# Nanobody variants against HndB

A valine on a helix of HndB, a subunit of a bacterial NADP-reducing hydrogenase, offers a hydrophobic foothold amid charged and polar neighbours. The nanobody variants below address this site. None was made or assayed: their structures and binding effects are all computed predictions.

Target sequence: MPTVKSLDDLRKIKEQAMQKREIKTASGQAQVTVAMGTCGIAAGARETMKAVLETIEADQLQGIVVTQTGCIGLCEWEPIVQVTIGDQPKVTYGKVTPERAQQILKEHVVGGQVVKNLVVPA

Starting nanobody: QLQLVESGGGLVQAGGSLRLSCTASGSDYNQGWFRQGPGKEREFVAVIFLRSGGTYYVDSVKGRFTISRDNAKNTLYLQMNSLKSEDTAVYYCAAVDFNLQGFSYWGKGTRVTVSS

Modelled complex:
Amino acid sequence: MPTVKSLDDLRKIKEQAMQKREIKTASGQAQVTVAMGTCGIAAGARETMKAVLETIEADQLQGIVVTQTGCIGLCEWEPIVQVTIGDQPKVTYGKVTPERAQQILKEHVVGGQVVKNLVVPA
Amino acid sequence: QLQLVESGGGLVQAGGSLRLSCTASGSDYNQGWFRQGPGKEREFVAVIFLRSGGTYYVDSVKGRFTISRDNAKNTLYLQMNSLKSEDTAVYYCAAVDFNLQGFSYWGKGTRVTVSS
């Protein structure tokens, strides 16, 4: 348990806690999920997953958990990649080529901006 | 306690150049530049990654803007060349703990106006 020795220490702790609260709505642990069902693999999901992992490795990105899932019922949109950052709503991307996977990681996961033209229509 | 202080903004004619600076206390961050134009949402411009030294730029600035860092001076730079009126914005320096994603620390911004 850290020792609090001054009013400045209390301010720093409070500011960090408030920043972490705000970060939970804007930043935090990211989860990147690639749909790896039969439809996805046939559409190139293995190459998409490889690009995700290579992008992370190339710049030694941290705070990203990469997972896979089965078919989510959107086979005409495969390869599908889903992104969640902290407590923000999940965003589902479709027709994600390896180049588009790199863009999604850099612009959305790192840069905080949804790549709107790649989002699967509701 | 990370403090980000931008400087270097101003008025410049189209085709001109400007270099923005951002002093940052500390060295455990991925760092980037964002901008917000009149009536627009804040948009990502560029990032430099702590561990790799790699950079990434949005397409609209590739080839014209260069992000760099001078670690001895704890200073992040954005060199902006071939400026266009579309580049008019308040530019923000931003940082995030290299173990997290998204940007958590923000400067107050420096205004860049590109006149035609």
């Amino acid at each position: 348990m850290p020792t609090v020795k001054s009013l400045d220490d209390l301010r720093k702790i409070k500011e960090q806690a408030m920043q972490k609260r705000e970060i939970k709505t804007a930043s935090g642990q990211a989860q990147v999920t690639v749909a790896m069902g039969t439809c996805g693999i046939a559409a190139g999901a293995r190459e998409t997953m490889k690009a995700v992992l290579e992008t992370i490795e190339a710049d030694q990105l941290q705070g990203i958990v990469v997972t896979q899932t089965g078919c989510i019922g959107l086979c005409e949109w495969e390869p599908i990649v889903q992104v969640t950052i902290g407590d923000q709503p999940k965003v589902t991307y479709g027709k994600v080529t390896p180049e588009r996977a790199q863009q999604i990681l850099k612009e959305h996961v790192v840069g905080g901006q949804v790549v709107k033209n790649l989002v699967v229509p509701a | 306690q990370l403090q980000l202080v931008e400087s270097g903004g101003g008025l410049v004619q189209a085709g001109g150049s400007l270099r923005l600076s951002c002093t940052a206390s500390g060295s455990d961050y991925n760092q980037g530049w964002f901008r917000q134009g009149p009536g627009k949402e804040r948009e990502f411009v560029a990032v430099i990654f702590l561990r790799s030294g790699g950079t990434y730029y949005v397409d609209s600035v590739k080839g014209r803007f260069t992000i760099s860092r001078d670690n001895a001076k704890n200073t992040l730079y954005l060199q902006m060349n071939s400026l266009k009126s579309e580049d008019t914005a308040v530019y923000y320096c931003a940082a995030v703990d290299f173990n997290l994603q998204g940007f958590s620390y923000w400067g107050k911004g420096t205004r860049v106006t590109v006149s035609s």

That valine, target Val110, initially meets binder Val47 and Phe49. Nearby, binder Phe34 and Phe44 rest against target Gly111, while binder Ser52 and Tyr56 hydrogen-bond to target Asp59 and Glu107, respectively. Each design is compared with the parent sequence, meaning the best one so far.

## Gln101Val + Ser104Ala

The design with Gln101Val + Ser104Ala is a better predicted binder. Binder Val101 keeps glutamine's backbone hydrogen bond to target Gly28 and its packing on Ile64 and Val109, but gives up the Ala30 contact and the bond to the Gln62 backbone. Binder Ala104 rests on target Ile23, whereas serine only grazed Ser27.

Elsewhere, binder Phe103 gains contact with target Val110 and binder Phe44 with target Glu107, while binder Asn99 loses its backbone bond to target Gly63. Nonpolar side chains plausibly suit these aliphatic partners, though neither edit can be credited alone. Both are carried forward.

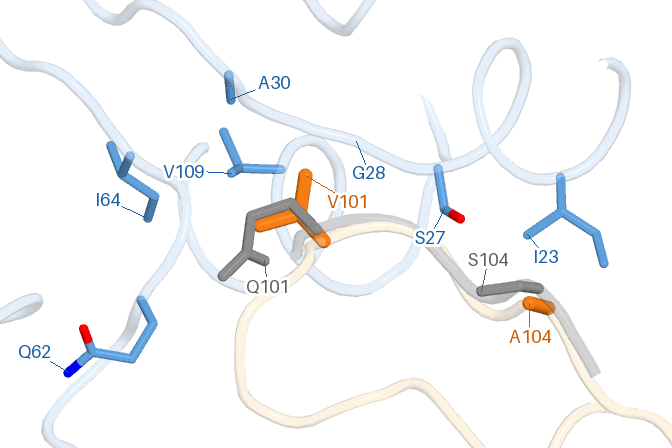
Gln101Val + Ser104Ala, with old side chains gray, new ones orange and target residues blue, including Ile23, Gly28, Ile64 and Val109. Here and below, any dashes link polar atoms that lie close in one sampled model; the description keeps to bonds found in a majority of the models.

## Ser52Thr

With Ser52Thr, the modelled interaction gets weaker. Threonine preserves serine's hydrogen bond and packing with target Asp59 and also reaches Gln60. However, the nanobody shifts, and its Arg51 loses contact with target Gln60. The extra methyl group may be hard to accommodate, and serine stays.

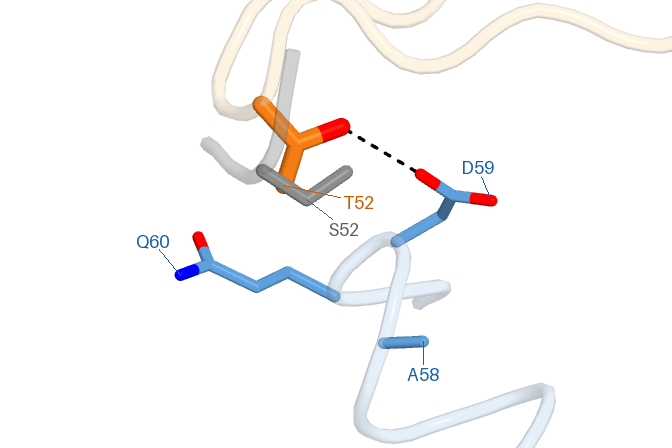
Ser52Thr beside target Ala58, Asp59 and Gln60.

## Phe49Asn

Phe49Asn is predicted to be severely damaging. The parent's ring lies across target Asp59, Leu61, Lys106 and Val110; with asparagine, no reliable binding arrangement emerges. A small polar amide probably cannot replace a broad nonpolar surface against leucine and valine.

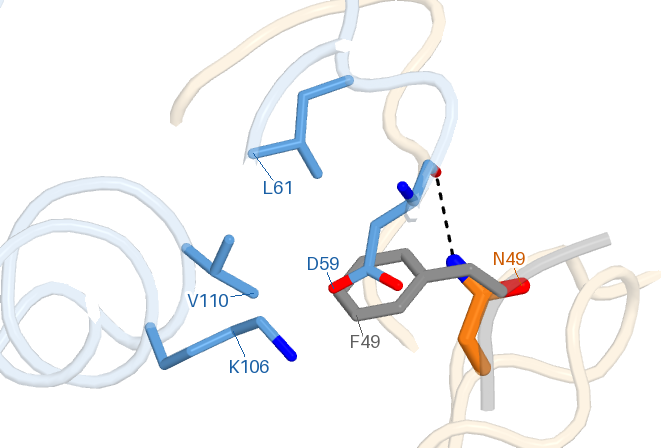
Phe49Asn with target Asp59, Leu61, Lys106 and Val110.

## Tyr56Phe

Tyr56Phe gives a much poorer predicted binder. Tyrosine lies against target Lys106 and Glu107 and hydrogen-bonds to the glutamate. Phenylalanine lacks only the hydroxyl, yet the nanobody's placement becomes uncertain, suggesting that this bond is an important anchor.

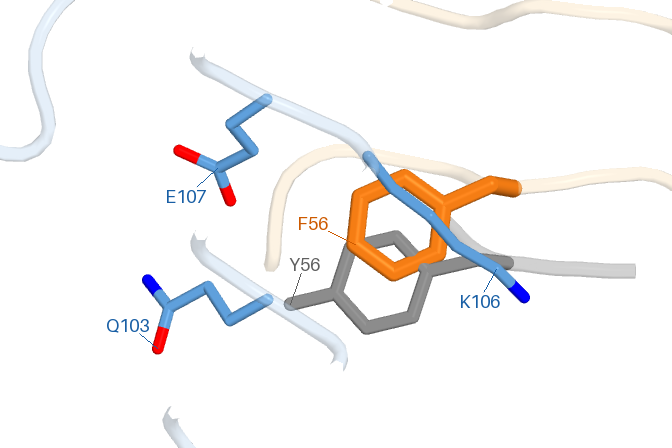
Tyr56Phe near target Gln103, Lys106 and Glu107.

## Tyr56Asp + Val101Met

This design, Tyr56Asp + Val101Met, is predicted to bind far more weakly. No dependable complex is available to inspect. Aspartate removes the tyrosine ring and would put negative charge near target Glu107, while methionine may be too long for valine's place against target Ile64 and Val109. Either edit, or both, could be responsible.

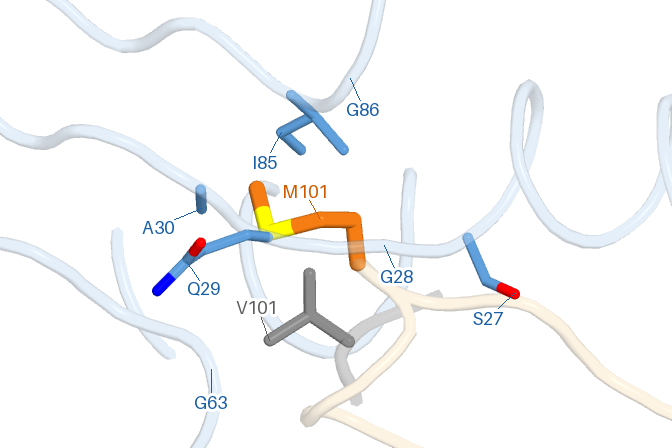
Val101Met, overlaid on the parent's pose, with target residues including Gly28, Ala30, Gly63 and Ile85.

## Leu100Lys

Leu100Lys is predicted to be advantageous. Leucine sat against target Gly28, whereas lysine only brushes Gln62, and neighbouring binder Asn99 now packs against that glutamine. The position may be exposed enough to favor a charged side chain, although the contacts explain little of the gain. Lys100 joins the parent sequence.

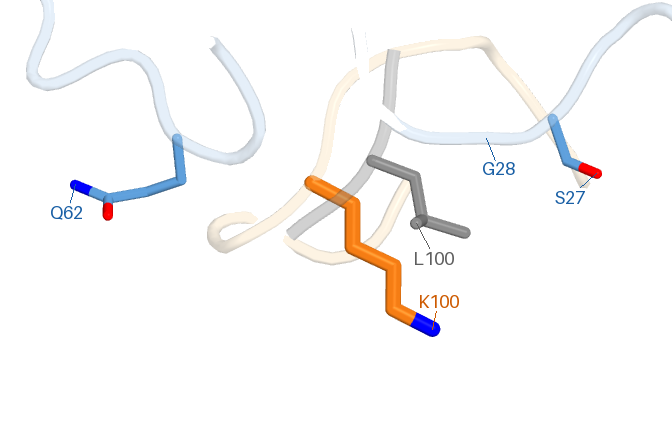
Leu100Lys with target Ser27, Gly28 and Gln62.

## Tyr56Thr

The modelled interaction gets much weaker with Tyr56Thr, and the nanobody cannot be placed reliably. Threonine has a hydroxyl, but is probably too short to reproduce tyrosine's bond to target Glu107 or its packing along Lys106. Taken with the phenylalanine variant, this suggests that both reach and hydroxyl matter.

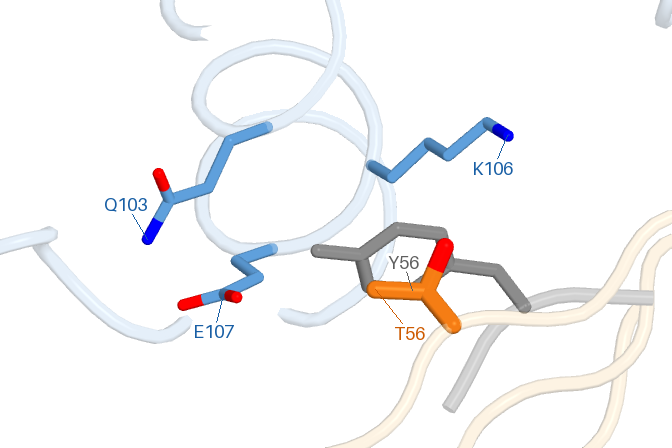
Tyr56Thr beside target Gln103, Lys106 and Glu107.

## Phe49Lys + Phe103Trp

Together, Phe49Lys + Phe103Trp make a far poorer predicted binder. Both parent rings touch target Val110, and the variant's binding geometry is unresolved. Lysine would bring charge to the nonpolar patch at target Leu61 and Val110, and tryptophan may crowd its surroundings, but their effects cannot be separated.

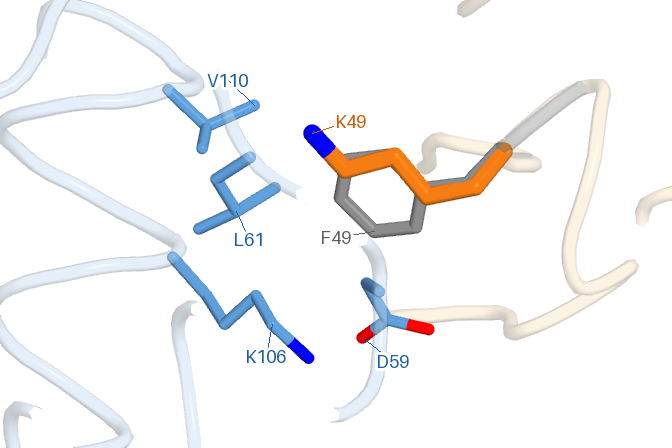
Phe49Lys, superimposed on the parent's pose, with target Asp59, Leu61, Lys106 and Val110.

## Arg51Ile

Arg51Ile is predicted to be highly damaging, leaving no trustworthy model of the complex. In this parent, arginine only skims target Gln60 and Gln62, so direct contacts do not explain so large a loss. Its positive charge might complement nearby target Asp59.

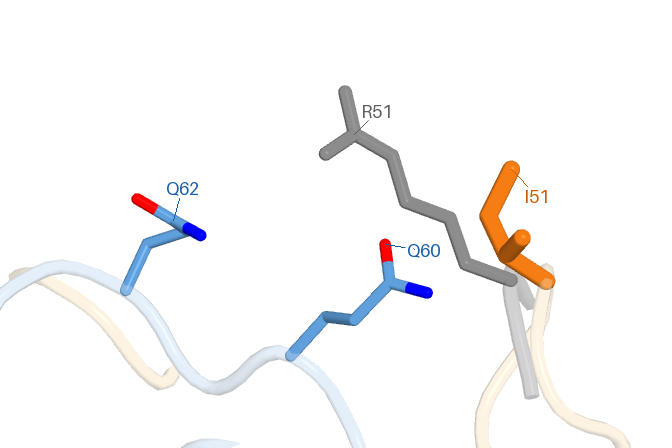
Arg51Ile, placed on the parent's pose, near target Gln60 and Gln62.

## Arg51Ser + Phe98Leu

With Arg51Ser + Phe98Leu, the nanobody is predicted to bind much more weakly. Serine packs against target Gln60, which arginine only skimmed, and leucine grazes target Gln62 as phenylalanine did. Binder Val101 gains contact with target Gly63, but binder Val47 loses target Val110. That lost hydrophobic contact or the missing charge may contribute; neither edit is isolated here.

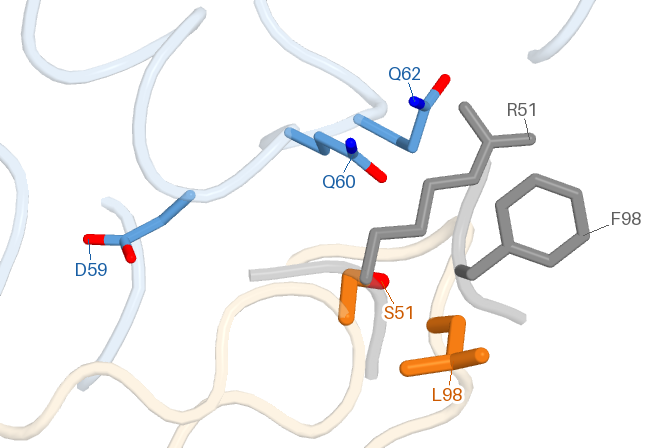
Arg51Ser + Phe98Leu with target Asp59, Gln60 and Gln62.

## Phe103Leu

Phe103Leu yields a much poorer predicted binder. Phenylalanine rests on target Val110, while the leucine variant settles into no convincing arrangement. Since leucine is also hydrophobic, the ring's size or flat shape appears to matter.

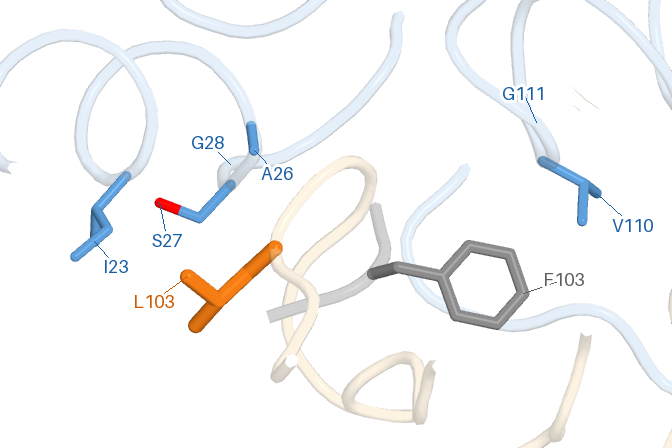
Phe103Leu, overlaid on the parent's pose, with target residues including Ile23, Ala26, Val110 and Gly111.

## Arg51Thr + Val101His

The pair Arg51Thr + Val101His is predicted to be very damaging, and its contacts cannot be assigned with confidence. Threonine removes the charge near target Gln60 and Gln62. Histidine puts a larger, polar ring where valine fits against target Ile64 and Val109. Either change could account for the loss.

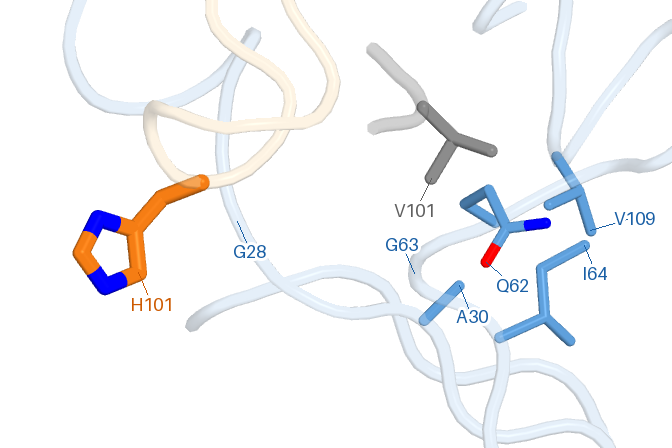
Val101His, set on the parent's pose, with target residues including Gly28, Ile64 and Val109.

## Gly102Ser + Phe103Val

Gly102Ser + Phe103Val makes the modelled interaction far weaker, with no well-defined complex. Binder Gly102 lightly touches target Ala26, Val109 and Val110, and may leave little room for a side chain. Losing the Phe103 ring from target Val110 could be enough by itself, as the leucine variant suggests, so serine's effect is unknown.

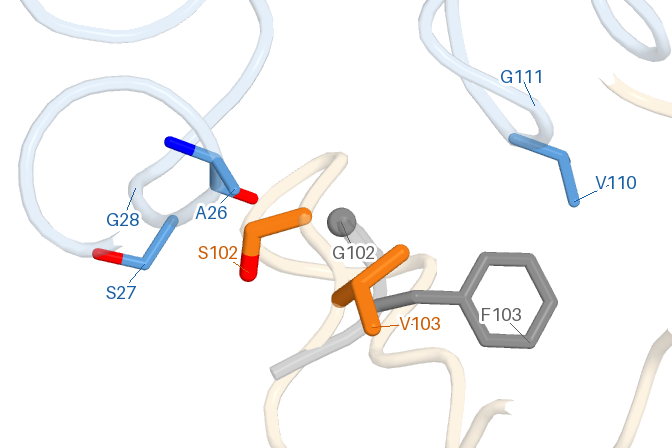
Gly102Ser + Phe103Val, superimposed on the parent's pose, with target Ala26, Ser27, Gly28, Val110 and Gly111.

## Ser52Tyr

The Ser52Tyr design is predicted to bind far more weakly, and its position on the target is uncertain. Serine holds its hydroxyl close to target Asp59, whereas tyrosine would carry it much farther out. With threonine also unfavorable, this position seems to have little room for bulk.

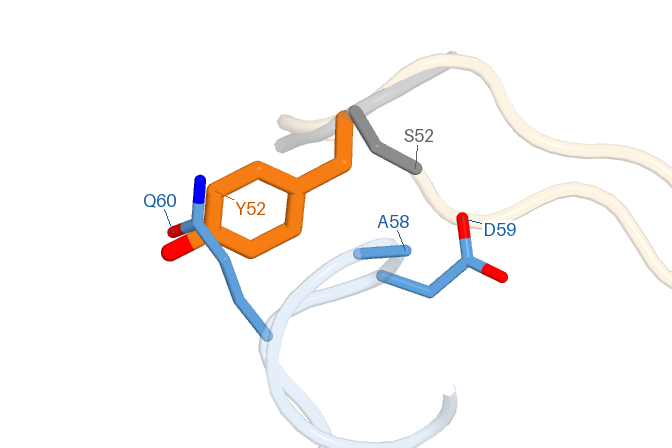
Ser52Tyr, placed on the parent's pose, beside target Ala58, Asp59 and Gln60.

## Phe98Val

The Phe98Val design is predicted to bind more tightly. Both side chains make only glancing contact with target Gln62. Binder Val101 gains packing on target Gln29, while binder Asn99 loses its packing on target Gln62. A smaller, branched residue may help the binder loop settle, though direct contacts offer no clear reason. Val98 enters the parent sequence.

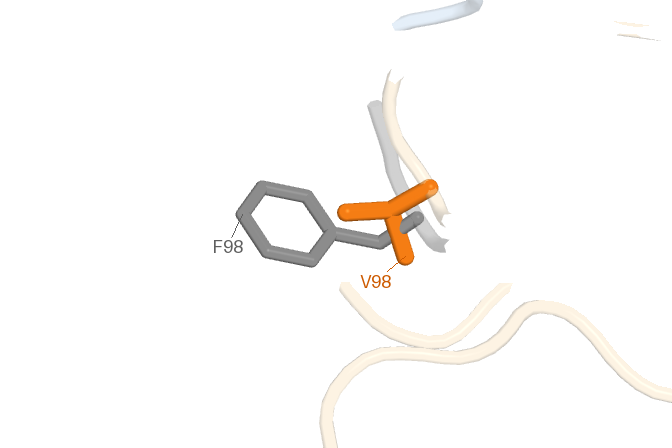
Phe98Val, with no target residue near enough to be drawn.

## Arg51Glu + Phe103Asp

Arg51Glu + Phe103Asp produces a far poorer predicted binder, without a credible bound arrangement. In this parent, binder Arg51 lies against target Gln60 and binder Phe103 against target Val110. Glutamate could repel target Asp59, and aspartate would set a charge against a nonpolar surface. Their separate contributions are unknown.

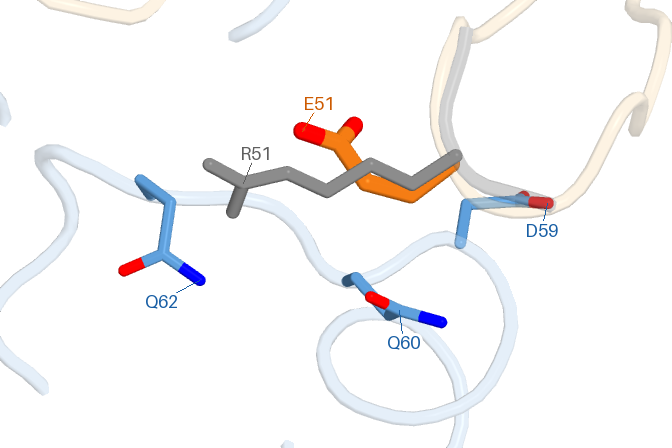
Arg51Glu, overlaid on the parent's pose, with target Asp59, Gln60 and Gln62.

## Phe98Val + Leu100Lys + Gln101Val + Ser104Ala

The best design of the series carries these four edits. It is a far better predicted binder than the starting nanobody, and its interface is modelled with confidence.

Final sequence: QLQLVESGGGLVQAGGSLRLSCTASGSDYNQGWFRQGPGKEREFVAVIFLRSGGTYYVDSVKGRFTISRDNAKNTLYLQMNSLKSEDTAVYYCAAVDVNKVGFAYWGKGTRVTVSS

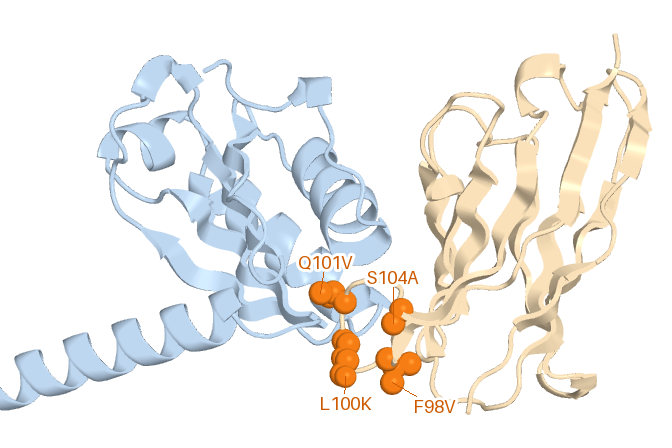
The whole final complex, with the target pale blue, the binder pale orange and side chains that differ from the start as orange spheres.

## What HndB wants from a binder

The predictions favor hydrophobic cover around target Val110 and Gly111, supplied by binder Phe34, Phe44, Val47, Phe49 and Phe103. They also favor precisely placed hydroxyls: binder Tyr56 for target Glu107, and the small Ser52 for target Asp59. Compact, nonpolar binder Val101 fits against target Ile64 and Val109 while its backbone bonds to Gly28, although its predicted benefit is seen only together with Ala104.

At the binder's periphery, the predictions prefer Val98 and Lys100 to the large hydrophobic residues they replace, and they favor keeping Arg51 despite its modest contacts. They argue against removing the rings at binder positions 49 and 103, shortening Tyr56 or deleting its hydroxyl, and enlarging Ser52. Bulkier replacements for Val101 are also suspect, though they appear only alongside other edits.